# Editing an antibody Fv against an archaeal thioesterase superfamily protein

The target is a thioesterase superfamily protein from a Euryarchaeota archaeon: MRLDHDLVSSVLKTDGFLRSFKLLGSTIKHDSVQIVIELTDNLLRVGSIMNGGAIATIIDFAGGLAVMNDESVLNEVTTNLSIQYISPVSKGPVTVDAKVLKRGKTISFVQIDIHDADHVLCATALGTWFIFR

The starting antibody Fv, numbered sequentially along each chain: VH: DVQLQESGPSLVKPSQTLSLTCSVTGDLRTVDILSWIRKFPGNRLEYMGYVSKSGYTYYNPSLKSRISITRDTSKNQYYLDLNSVTTEDTATYYCANDDLDYWGQGTLVTVSA VL: DIVLTQSPATLSVTPGNSVSLSCRASQSVSDVLHWYQQKSHESPRLLIKAATTRMSGIPSRFSGSGSGTDFTLSINSVETEDFGMYFCQQDIKNPYTFGGGTKLEIK

The two are predicted to dock like this:
Amino acid sequence: MRLDHDLVSSVLKTDGFLRSFKLLGSTIKHDSVQIVIELTDNLLRVGSIMNGGAIATIIDFAGGLAVMNDESVLNEVTTNLSIQYISPVSKGPVTVDAKVLKRGKTISFVQIDIHDADHVLCATALGTWFIFR
Amino acid sequence: DVQLQESGPSLVKPSQTLSLTCSVTGDLRTVDILSWIRKFPGNRLEYMGYVSKSGYTYYNPSLKSRISITRDTSKNQYYLDLNSVTTEDTATYYCANDDLDYWGQGTLVTVSA
Amino acid sequence: DIVLTQSPATLSVTPGNSVSLSCRASQSVSDVLHWYQQKSHESPRLLIKAATTRMSGIPSRFSGSGSGTDFTLSINSVETEDFGMYFCQQDIKNPYTFGGGTKLEIK
Repeated sequence: MRLDHDLVSSVLKTDGFLRSFKLLGSTIKHDSVQIVIELTDNLLRVGSIMNGGAIATIIDFAGGLAVMNDESVLNEVTTNLSIQYISPVSKGPVTVDAKVLKRGKTISFVQIDIHDADHVLCATALGTWFIFR
Repeated sequence: DVQLQESGPSLVKPSQTLSLTCSVTGDLRTVDILSWIRKFPGNRLEYMGYVSKSGYTYYNPSLKSRISITRDTSKNQYYLDLNSVTTEDTATYYCANDDLDYWGQGTLVTVSA
Repeated sequence: DIVLTQSPATLSVTPGNSVSLSCRASQSVSDVLHWYQQKSHESPRLLIKAATTRMSGIPSRFSGSGSGTDFTLSINSVETEDFGMYFCQQDIKNPYTFGGGTKLEIK
């Protein structure tokens, strides 16, 4: 699938689970996807920091986008995510950077990083996706 | 439960900058994005652009970088500037929230010599 | 830009009768199409979100249907307060766009 900003926006707005994320921008390259989202109130937990589940969700989404940005890929499913929550995310916008480390025949490997408005690394993840061709 | 209200001049001369303010009161949690929309004579609506609560902007390419949307979080106010106006910019201008479900009352701006 | 074409431009109806308003998109908008009512000297009012979801406080005589490129707003048993302009709007793709409107008027 060839990815562009309008397709990223379409996926977020049509998915019943993901439509609560407010996309501000995206940058798509051959092996990387960056998305920028607003830190909206519905993403916050008690204490006014981004919910760890919301962080995991946007990481999984961004990694899947990076994998799907390949014309030979028909579909993907997440097989593993390992997330380190390094610092609280308390100030938006939130930047999510997904970089493909390797495109295997059946498994792709992606690193995903979360930065806050001050460009602080707030979370980092390694994940794997099973590829349907 | 959010109220939006546009304010600014009703008459602007060609080549000047049209400047409007949107004042927001009530439950600000429903305004993560503030949009500007205008309605031309003849009932044509045009989405102009937005600013997010974090300052991120989007502008309709049709406005050819004549547009600027800004905010002052200390005043809960949002601003529209449209440069180099012509009579074709005569319209009713509205501000609205994220989902365009809360709108201001609108303000008619006439561009005339 | 995604062009939304509304038809008819004007629809004359006797109160108590039912009507359907059409909106056709130049490319698929999935279900990300919304319907607004605008009466004279008022702001637009969101009636139907995401093709089919009626907003709180909107009478049940209003309903929406369709997906992809073809959408319909239906009004069963039109009442006198229903006369005015109706617009469809998409926000799946920037720039967001509106249809040209359908004027619903008394016959």

All structures and binding effects here are computational predictions; none comes from a laboratory measurement.

## Trial 1: Light D91L

Light D91, in CDR-L3, holds target K13 by a salt bridge and a backbone hydrogen bond. If D91L is engineered into this binder, the target is predicted to find it about as tight a partner as before, so the parent sequence stays. Leucine loses the salt bridge but keeps the backbone bond, which suggests that the charge adds little.

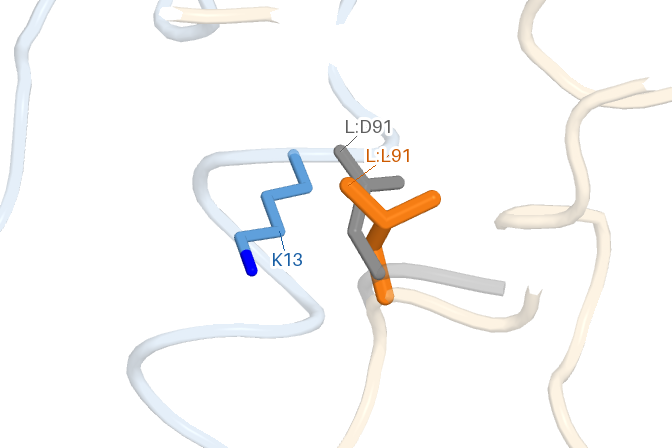
Light D91L beside target K13, with the old side chain gray, the new one orange and target residues blue. Here and below, any dashes link polar atoms that lie close in one sampled model; some don't hold up in repeat predictions, and the text doesn't count them.

## Trial 2: Heavy D32Q

Heavy D32, in CDR-H1, rests against target T40. Following D32Q, predicted binding is essentially unaltered, and the edit is not kept. Glutamine touches the same threonine, so this contact apparently does not need a negative charge.

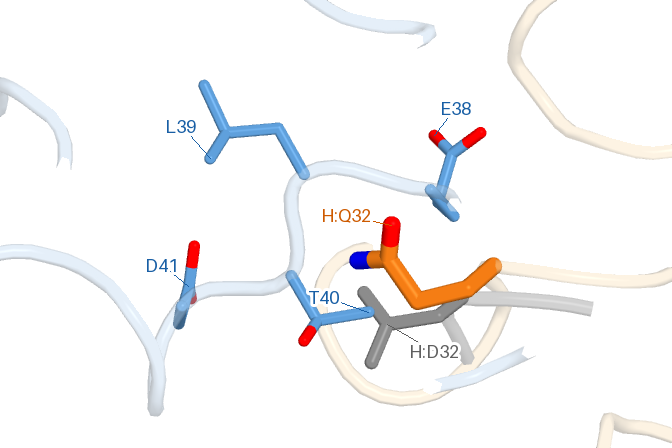
Heavy D32Q with target E38, L39, T40 and D41.

## Trial 3: Heavy D99K

Heavy D99, in CDR-H3, forms a salt bridge with target K22. In the D99K variant, the modelled bond with the target is about as strong as in the parent sequence, which is retained. The lysine finds no lasting contact, and heavy D98 stops packing against K22. Since even a charge reversal is tolerated, this salt bridge probably contributes little.

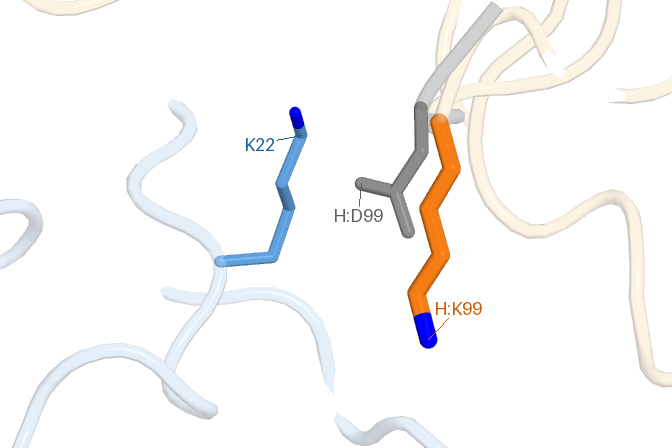
Heavy D99K near target K22.

## Trial 4: Heavy K53G

Heavy K53, in CDR-H2, lies against target E38 and hydrogen-bonds to the backbone of target L39. K53G seems to diminish predicted affinity and is dropped. The variant has no reliable binding pose. Glycine removes the long, positive side chain from beside an acidic residue and makes the loop more flexible, and either could be costly.

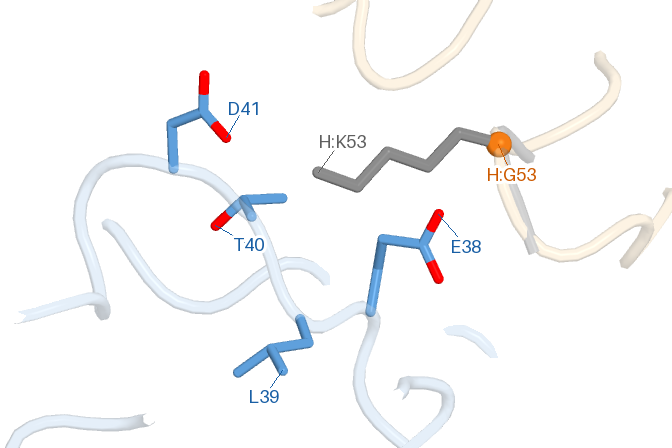
Heavy K53G with target E38, L39, T40 and D41.

## Trial 5: Heavy S54R/light S30Y

Heavy S54, in CDR-H2, hydrogen-bonds to target E38 and touches target P93, while light S30, in CDR-L1, only grazes target T14. The binder bearing S54R/S30Y is expected to stick far worse than the parent sequence, so both edits are discarded. It cannot be placed on the target with confidence. Two small residues become bulky, making crowding plausible, but neither edit can be singled out.

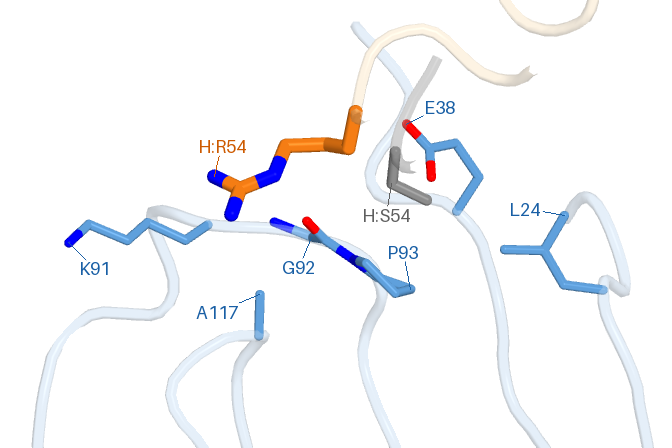
Heavy S54R amid target L24, E38, G92 and P93.

## Trial 6: Heavy S54G/D98N

Heavy S54 again starts beside target E38 and P93, and heavy D98, in CDR-H3, packs against target K22 and forms a salt bridge with it. With S54G/D98N built in, the target is predicted to find the binder a looser partner, and the parent sequence stands. The pose is uncertain. A hydroxyl and a negative charge disappear together, and either loss might be responsible.

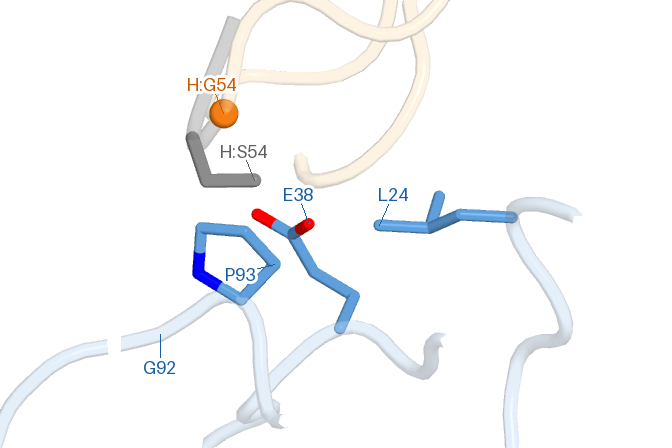
Heavy S54G with target L24, E38, G92 and P93.

## Trial 7: Heavy K53N/light D91E

Heavy K53 contacts target E38 and L39, and light D91 pairs with target K13. Following K53N/D91E, computed binding is reduced, and neither edit is kept. No dependable pose emerges. Earlier trials make the loss of lysine the likelier cause, although the longer acid at light 91 has not been tested alone.

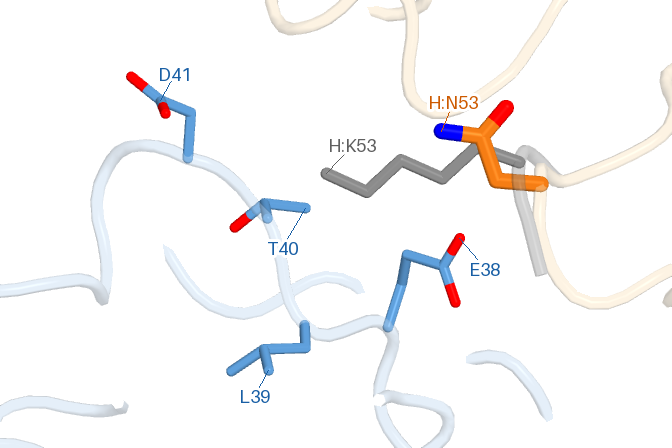
Heavy K53N with target E38, L39, T40 and D41.

## Trial 8: Light S30L

Light S30 just brushes T14, on a target helix. In the S30L variant, the predicted bond is weaker than in the parent sequence, so serine stays. The binding geometry is unresolved. A branched, nonpolar side chain may be a poor match for this polar spot, since it offers nothing to the threonine hydroxyl.

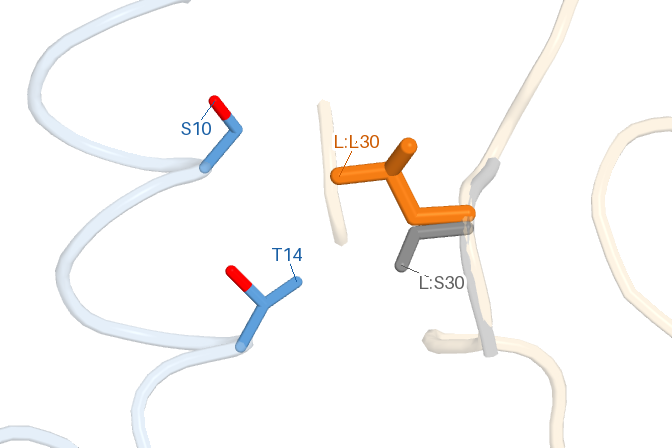
Light S30L near target S10 and T14.

## Trial 9: Light V32T

Light V32, in CDR-L1, makes only glancing contact with target K13 and T14. V32T seems to diminish modelled affinity sharply and is rejected. There is no trustworthy pose, and such faint starting contacts do not explain so large a loss. Threonine replaces one methyl with a hydroxyl, so the position may need to be nonpolar, perhaps to support the loop.

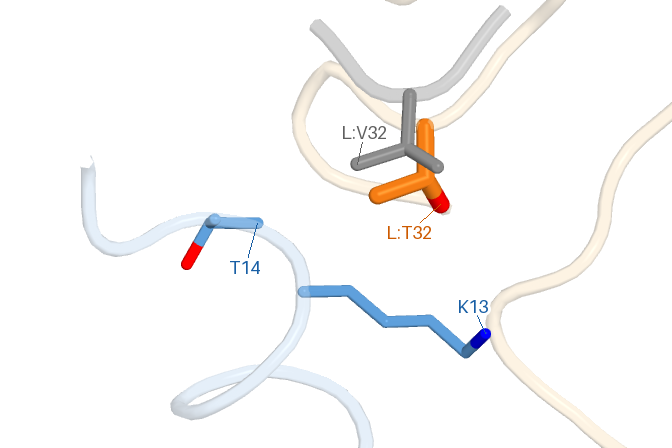
Light V32T beside target K13 and T14.

## Trial 10: Light S30N

Light S30 sits at the limit of contact with target T14. The binder bearing S30N is predicted to stick better than the parent sequence and takes its place. Asparagine both packs against T14 and hydrogen-bonds to it, although heavy D98 loses its packing with target K22. Its amide probably supplies the reach that serine lacks and the polarity that the similarly sized leucine lacks.

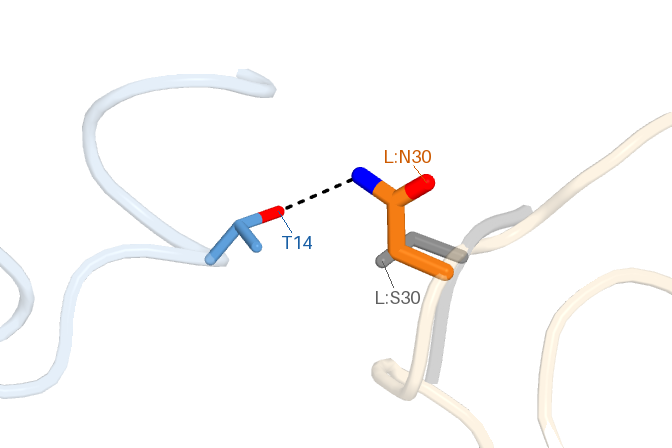
Light S30N beside target T14.

## Trial 11: Light A50F

Light A50, in CDR-L2, scarcely reaches R19, in a target loop. If A50F is introduced, the target is expected to find the binder a far tighter partner, and the edit joins the parent sequence. Phenylalanine now packs against R19. An aromatic ring offers arginine a broad surface and possibly a cation–π interaction, likely filling space that alanine leaves empty.

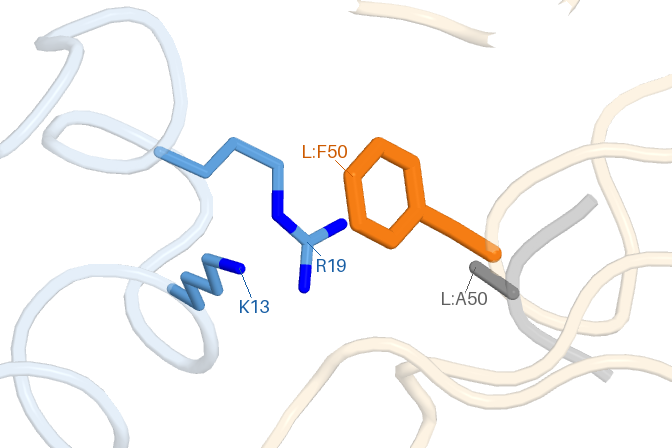
Light A50F with target K13 and R19.

## Trial 12: Heavy D32N/Y58L

Heavy D32 touches target T40, whereas heavy Y58, in CDR-H2, has no consistent target contact. Following D32N/Y58L, predicted binding is enhanced, and both edits are carried forward. N32 still touches T40 and L58 makes no lasting contact, so the contacts do not explain the gain.

Removing a negative charge near target E38 and D41 could help, but glutamine also removes it and brings no benefit. The shorter amide may fit better, or L58 may act indirectly; the pair shares the credit.

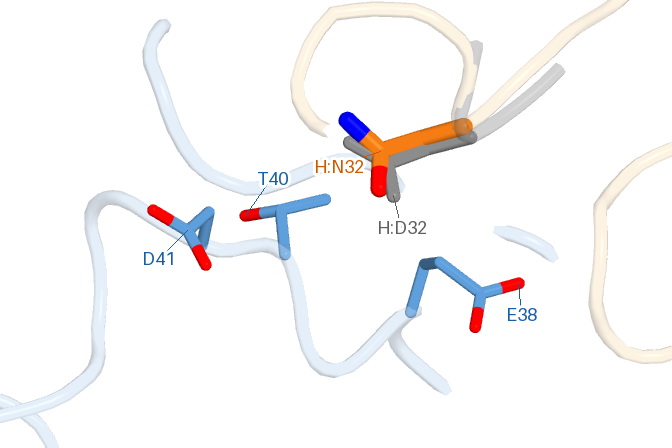
Heavy D32N with target E38, T40 and D41.

## Trial 13: Light F50A

Light F50 lies against target R19, and F50A restores the starting residue. In this variant, the computed bond is weaker than in the parent sequence, so phenylalanine remains. Alanine hardly reaches R19, and a hydrogen bond that the parent sequence has between heavy S52 and target E38 also disappears. The reversal supports the idea that the ring's packing is valuable.

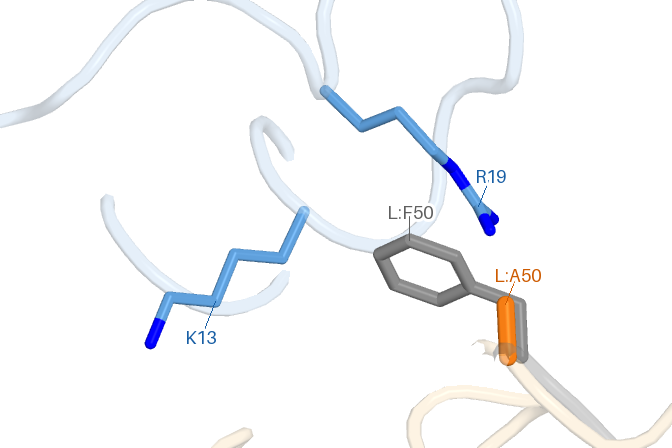
Light F50A with target K13 and R19.

## Trial 14: Heavy N32H

Heavy N32 rests against target T40. N32H seems to diminish predicted affinity greatly and is not adopted. Histidine still touches T40, but heavy S52 loses its hydrogen bond to target E38, and heavy K53 loses its bond to the target L39 backbone. Heavy Y56 trades contact with target P93 for target G25. Aspartate, glutamine and asparagine are all accommodated here, so the rigid, bulkier ring probably pushes CDR-H2 out of position.

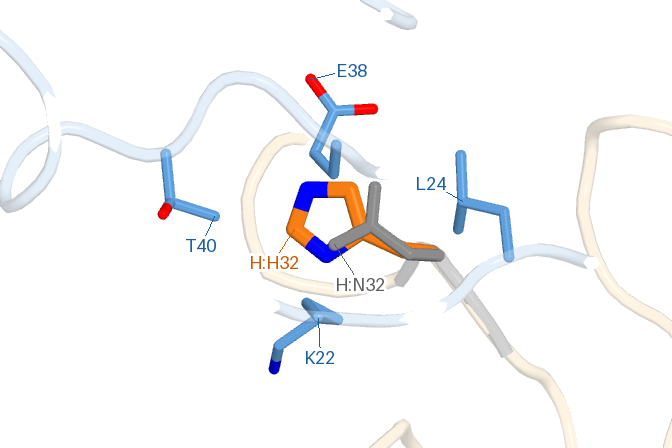
Heavy N32H with target K22, L24, E38 and T40, the old binder overlaid on the new pose.

## Trial 15: Heavy K53I

Heavy K53 packs against target E38 and bonds to the target L39 backbone. The binder bearing K53I is expected to stick worse than the parent sequence, and lysine is retained.

The pose shifts, with isoleucine settling against target L24. Heavy N32 moves from target T40 to E38, heavy S52 exchanges its bond to E38 for one to the L24 backbone, and heavy Y50 bonds to target H5. Heavy R29 loses contact with target D41. Together with the glycine and asparagine variants, this suggests that lysine's reach and charge help anchor the original pose.

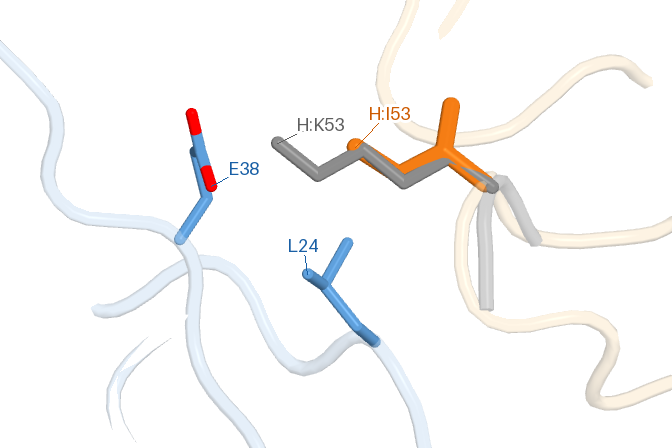
Heavy K53I with target L24 and E38, the old binder overlaid on the new pose.

## Trial 16: Heavy I33Y

Heavy I33, in CDR-H1, is only marginally in contact with target K22. With I33Y in place, the target is predicted to find the binder a looser partner, and the edit is dropped.

Tyrosine packs against K22 and hydrogen-bonds to the target L23 backbone, while light D91 regains a salt bridge to target K13 that the parent sequence no longer makes. However, the hydrogen bonds from heavy S52 to target E38 and from light N30 to target T14 are lost, as is heavy Y56's packing with target P93. The large ring probably gains local contacts at the expense of the wider fit.

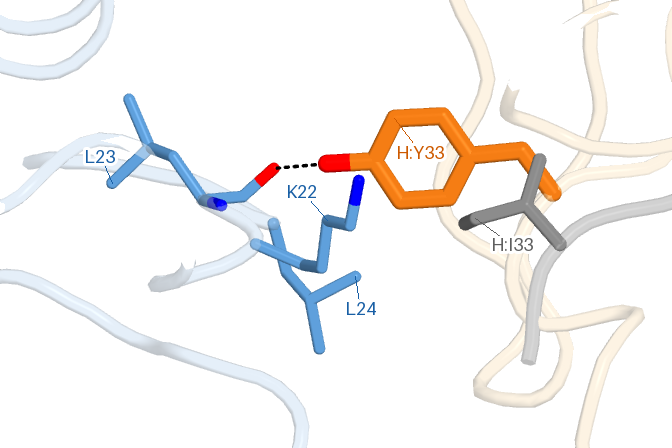
Heavy I33Y with target K22, L23 and L24.

## What this target wants from a binder

The best design carries heavy D32N/Y58L and light S30N/A50F. It has a confidently modelled interface and is predicted to bind far better than the start.

Its sequence is: VH: DVQLQESGPSLVKPSQTLSLTCSVTGDLRTVNILSWIRKFPGNRLEYMGYVSKSGYTLYNPSLKSRISITRDTSKNQYYLDLNSVTTEDTATYYCANDDLDYWGQGTLVTVSA VL: DIVLTQSPATLSVTPGNSVSLSCRASQSVNDVLHWYQQKSHESPRLLIKFATTRMSGIPSRFSGSGSGTDFTLSINSVETEDFGMYFCQQDIKNPYTFGGGTKLEIK

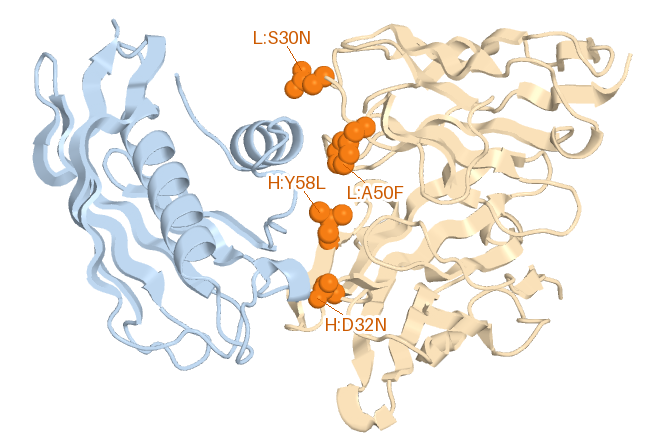
The final complex, with the target pale blue, the binder pale orange and side chains that differ from the start as orange spheres.

On the light chain, the predictions favor an aromatic ring at 50 against target R19, which also forms a salt bridge with light D31. They favor a compact amide at 30 to bond with target T14, and nonpolar valine at 32 against target K13. Light Y96 and the backbone of light D91 hydrogen-bond to K13, while light I92 and K93 rest against target S10 and D6.

On the heavy chain, they favor preserving the CDR-H2 network around target E38: the small hydroxyl residues S52 and S54, and the long, positive K53, which also bonds to the target L39 backbone. Heavy Y56 covers target L24, V36 and P93, and heavy R29 meets target D41. Against target T40, heavy 32 does best as asparagine, tested together with leucine at heavy 58.

The predictions argue against replacing heavy K53, putting histidine at heavy 32 or tyrosine at heavy 33, and using leucine at light 30 or threonine at light 32. The starting salt bridges from light D91 and heavy D99 appear dispensable. Added contacts look most useful when they leave the hydrogen bonds to target E38 and L39 intact.